The target was a glutaredoxin from Alteromonadales.

Target sequence: MNKTPTQEDSLTLYHFVGCPFCTIAISPIKKLNLNVEMRDTMQNPQYRAELVKAMGRGTVPVLKIVAKDGTEKWLPESRDIAKYLEQKYG

Starting nanobody, numbered sequentially along the chain: QVQLVESGGGLVQPGGSLRLSCAASGSISHKFRVGWYRQAPGEQRESVASMKLNVATTYADSVKGRFTISRDNAKNTVALQMNSLKPEDTAVYYCHALFRDGDGAADYWGQGTQVTVSS

In silico complex, binder last:
């Protein structure tokens, strides 16, 4: 995916291959051609540990949003992630 | 919190059979994928069999025709029937489940049960 001129935030999606809820979040990423780092929590125990530390549970998908000033936001729930991406970048 | 407990492992001779069982402490009606993985010493953990919503099953090529995954919703259990066992089936076998959690999925692993196939 190519970076767009309007994407200033660093985006990371915690997911795993085969997760149907993750597909809901991935759809707008593809549609809007966003630059998102994909972290598979089933294949990578360290990514699962990061997610659990941040969220208190290993539920995916979760979008990690890092602003230019370094402020972090962790957004759970596949439909909320899709809505956020559409509203901000759509 | 969901807990998964495996049972049924042990020592068996080549050609023998074992039946593994996985019991869940939480609501099993919310599980949408359950499966069995195994890991031999020095090897990566590999998928053995999985079952999605009682509709589709998949098996590793190495166990196809010999292993059968089944689900008993009334007892909140998932079983792996292992027939015609071979020394290369020796491994720790893990139960794995995916649960719906809001608009997401959570996964849980059991502690594992040892299966040893030896003369």

All structures and effects on binding described here came from computation, and none was measured.

## Mutant 1: positions 32, 96 and 104

Three changes were made to the starting nanobody: F to L at position 32 in CDR1, and H to Y at position 96 and G to S at position 104 in CDR3. Together they were predicted to boost binding greatly.

Binder G104 had only brushed the target, whereas the serine hydroxyl formed a hydrogen bond with target E77. Y96 lay against target M42, as histidine had, and L32 made less contact with target F21 than phenylalanine had. Elsewhere, binder R45 gained contacts with target Q43 and P45, while binder D101 lost its hydrogen bond to target T59. The gain could not be assigned to any one change from this comparison. This mutant became the baseline.

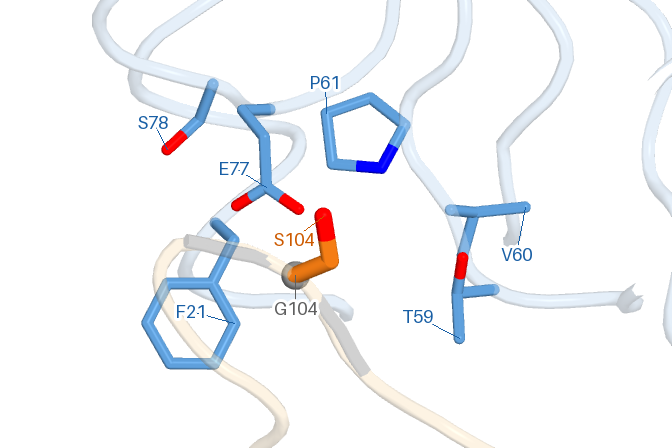
The change from G to S at position 104 near target F21, T59, V60, P61 and E77, with the old side chain in gray, the new one in orange and target residues in blue. The close-ups each come from a single predicted structure, whose polar contacts are dashed; a bond that most other predictions lack is treated as absent in the text.

## Mutant 2: positions 96 and 107

Changing Y to R at position 96 and D to Y at position 107, both in CDR3, was predicted to diminish binding sharply.

Binder D107 had held target R48 through a salt bridge and a backbone hydrogen bond. Tyrosine gave up both and rested on target F16 and M42. R96 still reached target M42 but placed a charge beside a nonpolar side chain, and framework Y37 of the binder lost its contact there. Either the missing charge pair or the poorly matched arginine could have been responsible. The baseline was retained.

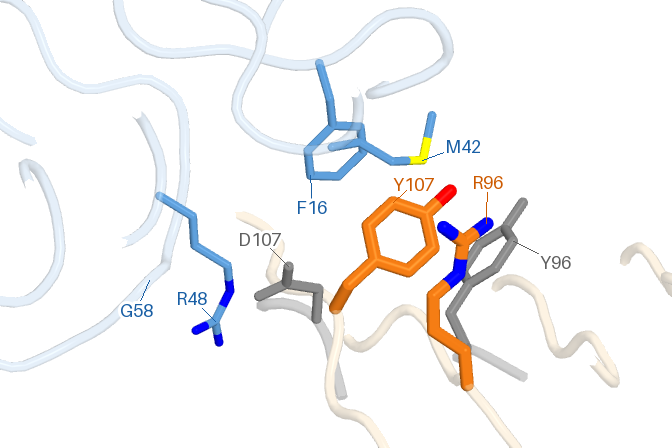
The changes from D to Y at position 107 and Y to R at position 96, with target F16, M42 and R48.

## Mutant 3: positions 96 and 101

This mutant combined Y to W at position 96 with D to Y at position 101 in CDR3. The pair was predicted to diminish binding.

W96 kept the contact with target M42, although binder L98 lost its own. Y101 lay against target R57 and T59, but a neutral ring could not reproduce the aspartate's salt bridge with R57. That loss was a plausible cause, as was the extra bulk of tryptophan. Neither change was kept.

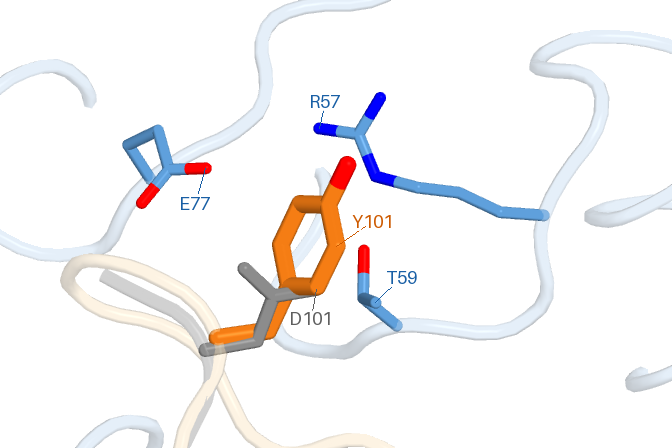
The change from D to Y at position 101, with target R57, T59 and E77.

## Mutant 4: position 98

A single CDR3 change, L to V at position 98, was predicted to boost binding.

Leucine had touched both F16 and M42 of the target, while the shorter valine touched only F16. Binder D107 also lost some close contact with target R48. The contacts did not explain the gain, though a compact side chain may have fitted more easily against the phenylalanine ring. V98 was carried into the new baseline.

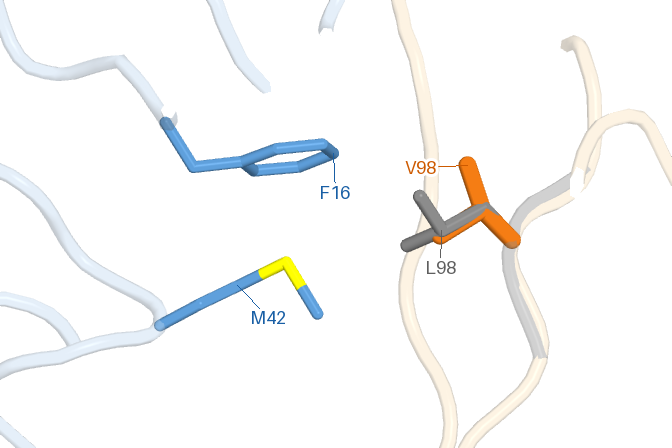
The change from L to V at position 98, with target F16 and M42.

## Mutant 5: position 96

The change from Y to P at position 96 was predicted to diminish binding.

Proline still met target M42, and binder V34 joined it there. Farther along CDR3, however, D103 lost its salt bridge with target R79, and D107 lost its backbone hydrogen bond to target R48. Proline restricts the backbone and has no amide hydrogen, so it may have disturbed the base of the loop as well as removing an aromatic surface. The baseline kept Y96.

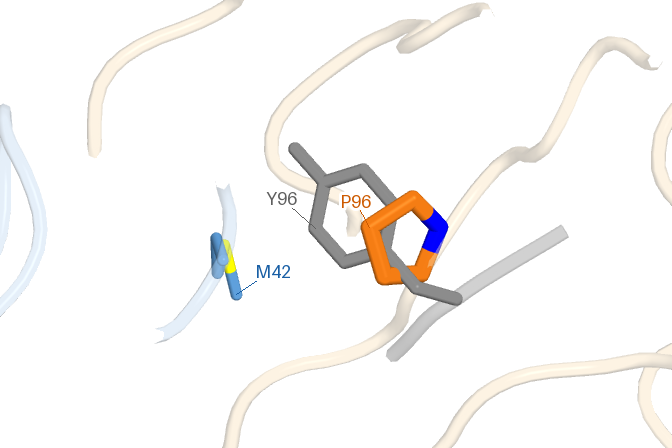
The change from Y to P at position 96, with target M42.

## Mutant 6: positions 33, 100 and 104

The changes were R to Q at position 33 in CDR1, and R to Q at position 100 and S to I at position 104 in CDR3. In combination they were predicted to diminish binding severely.

The complex could not be modelled reliably, so the new contacts were unknown. In the baseline, binder R33 had grazed target G18, R100 had lain against target F21, and S104 had hydrogen-bonded to target E77. An isoleucine side chain cannot make that bond, but its share of the loss was unresolved. All three changes were discarded.

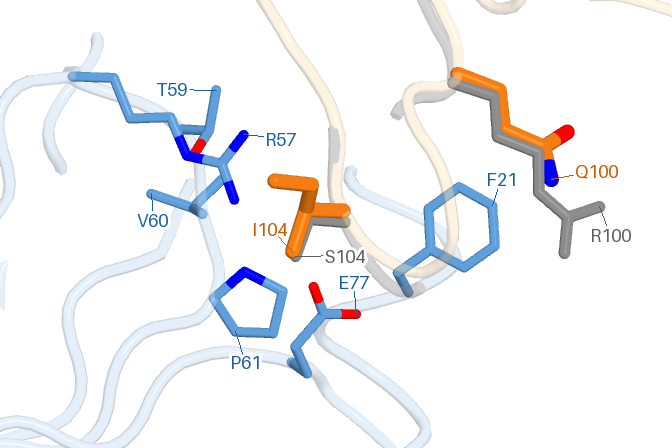
The changes from S to I at position 104 and R to Q at position 100, with target F21, T59, V60 and E77.

## Mutant 7: positions 33 and 102

Together, R to P at position 33 in CDR1 and G to K at position 102 in CDR3 were predicted to boost binding.

Binder G102 had made only glancing contacts, whereas lysine settled against target E77. Their opposite charges may have helped, although no salt bridge appeared. P33 lightly touched target G18 and P20, and its rigidity may have helped position its neighbor L32, which gained contact with P20. Binder A105 and D107 also gained contacts with target F21 and M42, respectively, while binder R45 lost its hold on target Q43. The two changes were not tested separately, and both entered the baseline.

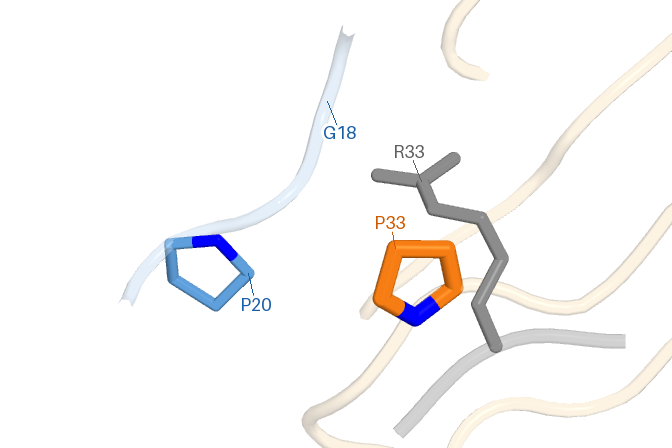
The change from R to P at position 33, with target G18 and P20.

## Mutant 8: position 106

Changing A to G at position 106 in CDR3 was predicted to leave binding essentially unchanged.

Both residues only skimmed target T59, suggesting that the methyl group contributed little. Binder D101 lost contact with T59, and binder D107 lost its backbone hydrogen bond to target R48, without evident cost. The baseline kept A106.

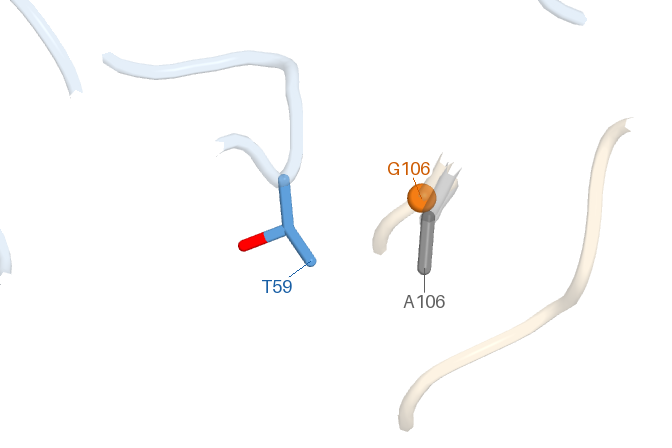
The change from A to G at position 106, with target T59.

## Mutant 9: positions 33, 101 and 107

This mutant carried P to S at position 33, D to Y at position 101 and D to N at position 107. The set was predicted to diminish binding substantially.

Y101 lay against target R57 and T59 without a salt bridge. N107 kept the backbone hydrogen bond to target R48 and touched target F16, but it too lacked the charge for a salt bridge. S33 made no lasting contact, and binder L32 slipped off target P20. Removing acidic partners for both target arginines probably mattered, though the CDR1 change may also have contributed. The baseline stood.

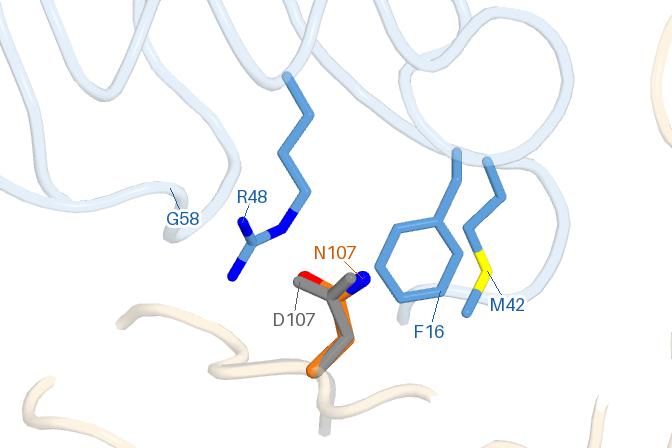
The change from D to N at position 107, with target F16, M42 and R48.

## Mutant 10: positions 100 and 103

Two CDR3 changes, R to F at position 100 and D to H at position 103, were predicted to diminish binding greatly.

F100 kept the arginine's contact with target F21 and added target P20. H103 preserved backbone hydrogen bonding with target S78, touched target F21 and hydrogen-bonded to target R79, but lost the backbone bond to target E77. The added contacts were evidently not enough, perhaps because histidine removed a negative charge beside R79. Neither change was adopted.

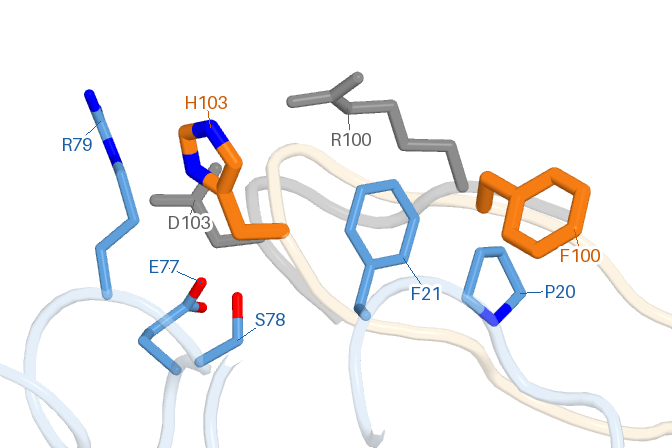
The changes from D to H at position 103 and R to F at position 100, with target P20, F21, E77, S78 and R79.

## Mutant 11: positions 96, 103 and 106

Here the changes were Y to R at position 96, D to A at position 103 and A to S at position 106. They were predicted to diminish binding drastically.

No dependable bound arrangement emerged. The mutant had replaced the aromatic partner of target M42 with a charged residue and removed the acid beside target R79. Either seemed a likelier cause than the change at binder position 106, where contact had been minimal. The baseline was unchanged.

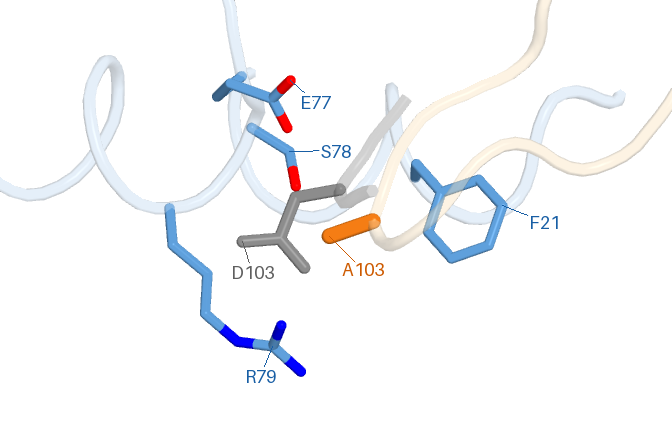
The change from D to A at position 103, with target F21, E77, S78 and R79.

## Mutant 12: positions 100, 101 and 103

Changing R to N at position 100, D to R at position 101 and D to N at position 103 was predicted to diminish binding heavily.

The nanobody's placement on the target was too uncertain to assign contacts. Binder D101 had paired with target R57, so an arginine there would be expected to repel it. The other changes removed the acid near target R79 and shortened the side chain that had lain on target F21. The mutant was set aside.

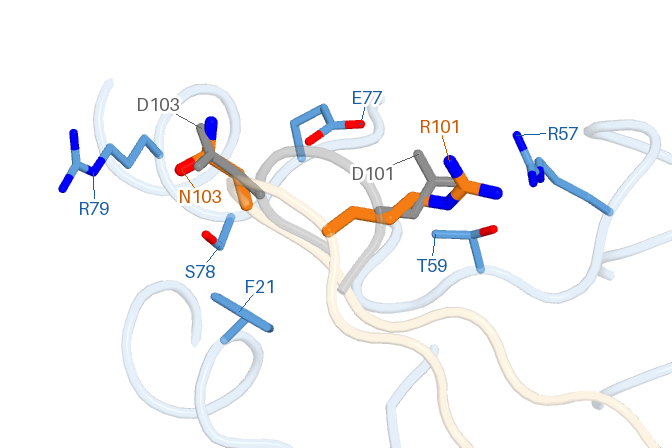
The changes from D to N at position 103 and D to R at position 101, with target R57, T59, E77, S78 and R79.

## Mutant 13: position 104

On its own, S to R at position 104 was predicted to diminish binding.

Serine had simply hydrogen-bonded to target E77. Arginine formed a salt bridge with E77, hydrogen-bonded to target T59 and spread across target V60 and P76. It also brought a positive charge close to target R57, and binder D101 lost contact with T59. Repulsion and crowding may have outweighed the additional interactions. S104 remained in the baseline.

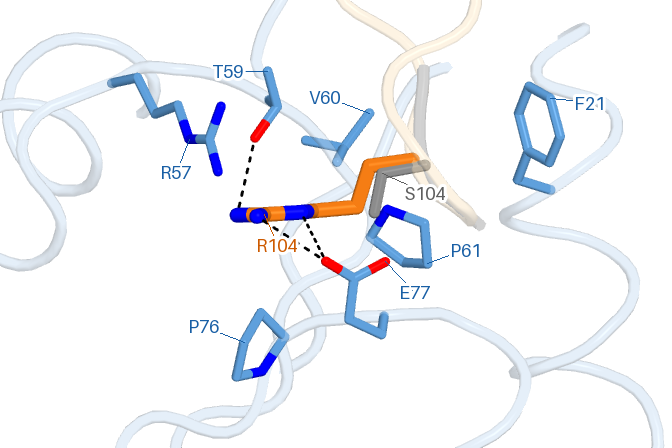
The change from S to R at position 104, with target R57, T59, V60, P76 and E77.

## Mutant 14: positions 31, 32 and 100

The CDR1 changes K to L at position 31 and L to Y at position 32 were combined with R to L at position 100. This mutant was predicted to diminish binding markedly.

Binder position 31 had no stable target contact with either residue. L32 had rested on target P20 and F21, but the larger tyrosine did not engage them. L100 touched both, while binder D101 and K102 lost contact with target T59 and E77, respectively. Leucine at position 100 apparently did not make up for these losses, and may itself have shifted CDR3. The baseline was kept.

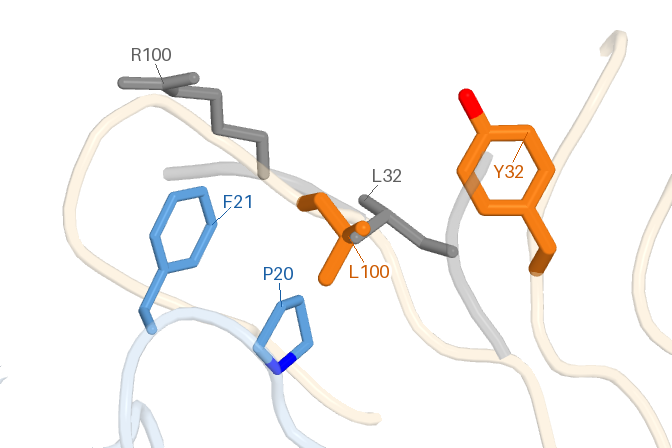
The changes from R to L at position 100 and L to Y at position 32, with target P20 and F21.

## Mutant 15: positions 104 and 105

Pairing S to G at position 104 with A to V at position 105 in CDR3 was predicted to diminish binding strongly.

Glycine removed the hydrogen bond to target E77. V105 preserved the alanine's backbone hydrogen bond with target V60 and its contacts with target F16 and F21, and also reached target C19 and P20. Binder D101 regained a hydrogen bond to target T59, but binder D103 lost contact with target R79. The missing hydroxyl, a tight fit for the branched valine, or both could have accounted for the result. Neither change was retained.

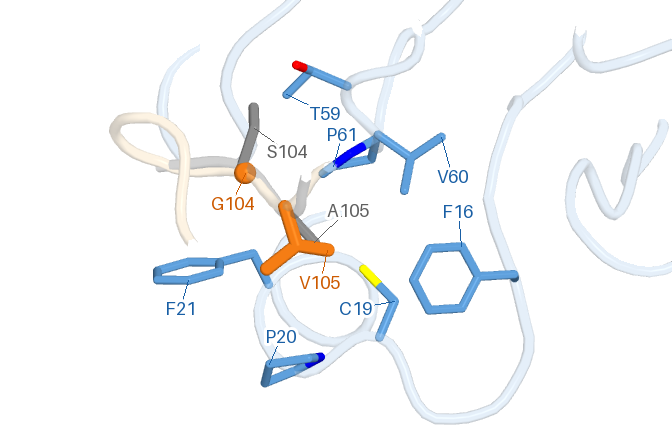
The changes from A to V at position 105 and S to G at position 104, with target F16, C19, P20, F21 and V60.

## Mutant 16: position 96

Changing Y to H at position 96 restored the starting residue and was predicted to diminish binding by a wide margin.

Histidine still touched target M42, but binder D107 no longer did. Binder A105 and framework Q44 also lost contacts with target F16 and Q43, respectively. This single change showed that tyrosine mattered in the baseline, and suggested that it had contributed to the gain in mutant 1. Its larger, less polar ring may have suited the methionine better and supported the neighboring contacts. Y96 was kept.

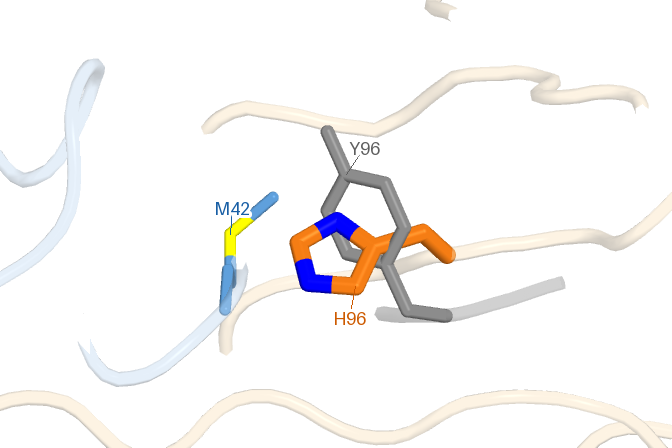
The change from Y to H at position 96, with target M42.

## Mutant 17: positions 32 and 103

The combination of L to V at position 32 and D to R at position 103 was predicted to diminish binding severely.

Modelling gave no trustworthy complex. An arginine at binder position 103 would have put a positive charge beside target R79, and the shorter V32 might not have reached target P20 and F21. Both explanations remained inferences, and the baseline stood.

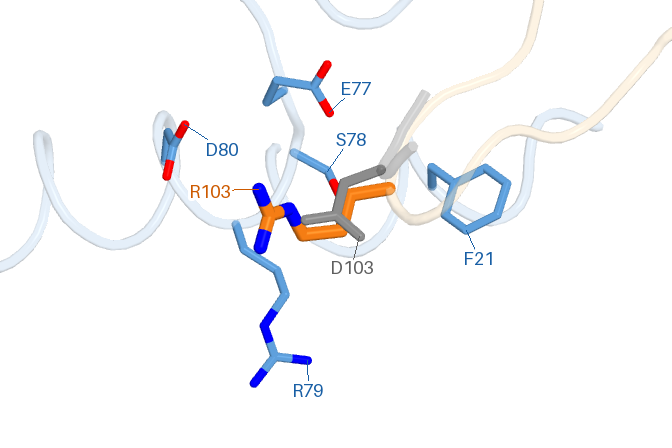
The change from D to R at position 103, with target F21, E77, S78 and R79.

## Mutant 18: position 103

Taken alone, D to A at position 103 was predicted to diminish binding greatly.

Alanine kept the backbone hydrogen bonds with target E77 and S78 and removed the like-charge pairing with E77. However, it lost the contact with target R79, and binder D107 came away from target M42. The aspartate side chain therefore mattered beyond its backbone bonds. Its charge probably suited R79 and the start of the helix at target S78, even though the baseline showed no salt bridge there. D103 was retained.

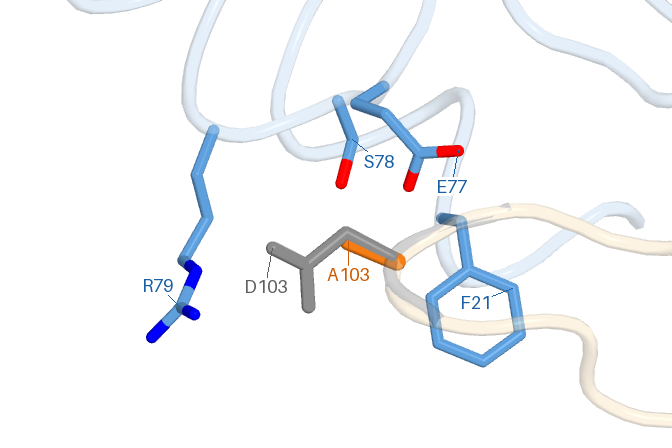
The change from D to A at position 103, with target F21, E77, S78 and R79.

## The final design

Mutant 7 was the best design overall. It carried L32, P33, Y96, V98, K102 and S104 in place of the starting residues. Its interface was modelled with confidence, and its changes were predicted to boost binding greatly over the starting nanobody.

Final sequence: QVQLVESGGGLVQPGGSLRLSCAASGSISHKLPVGWYRQAPGEQRESVASMKLNVATTYADSVKGRFTISRDNAKNTVALQMNSLKPEDTAVYYCYAVFRDKDSAADYWGQGTQVTVSS

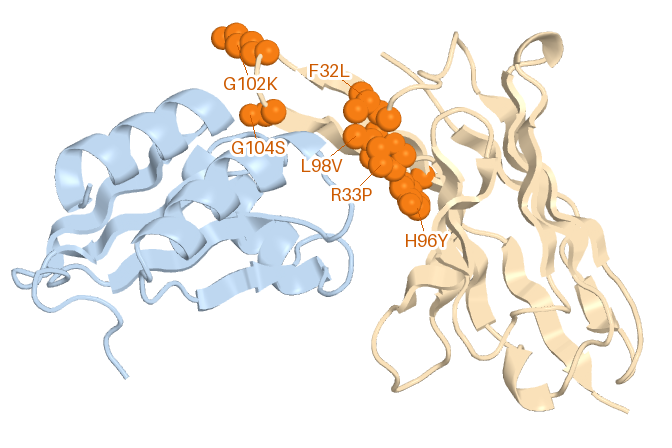
The final complex, with the target in pale blue, the binder in pale orange and side chains that differ from the start as orange spheres.

## What the predictions favored

CDR3 carried most of the interface, and the predictions favored acidic side chains facing the target's arginines: binder D101 at R57, D103 beside R79 and D107 at R48. Every mutant that replaced one of these was predicted to bind less well, although only position 103 was tested alone. Near target E77, the favored binder residues were a small hydrogen-bonding serine at position 104 and lysine at position 102, the latter introduced together with P33.

The target's nonpolar surface called for closely fitted side chains. Tyrosine was preferred at binder position 96, where it met target M42 alongside framework Y37 and W109, and valine was preferred to leucine at position 98 against target F16. Binder L32 covered target P20 and F21, R100 lay along F21, and the small A105 fitted against F16 and F21 while its backbone bonded to target V60. Binder position 106 tolerated glycine.

The predictions argued against removing the CDR3 acids, placing positive charge close to target R57 or R79, and replacing binder Y96 with histidine or proline. They also gave no support to adding bulk merely to gain contacts, since mutants with larger residues at binder position 104 or 105 touched more of the target yet were predicted to bind it less well.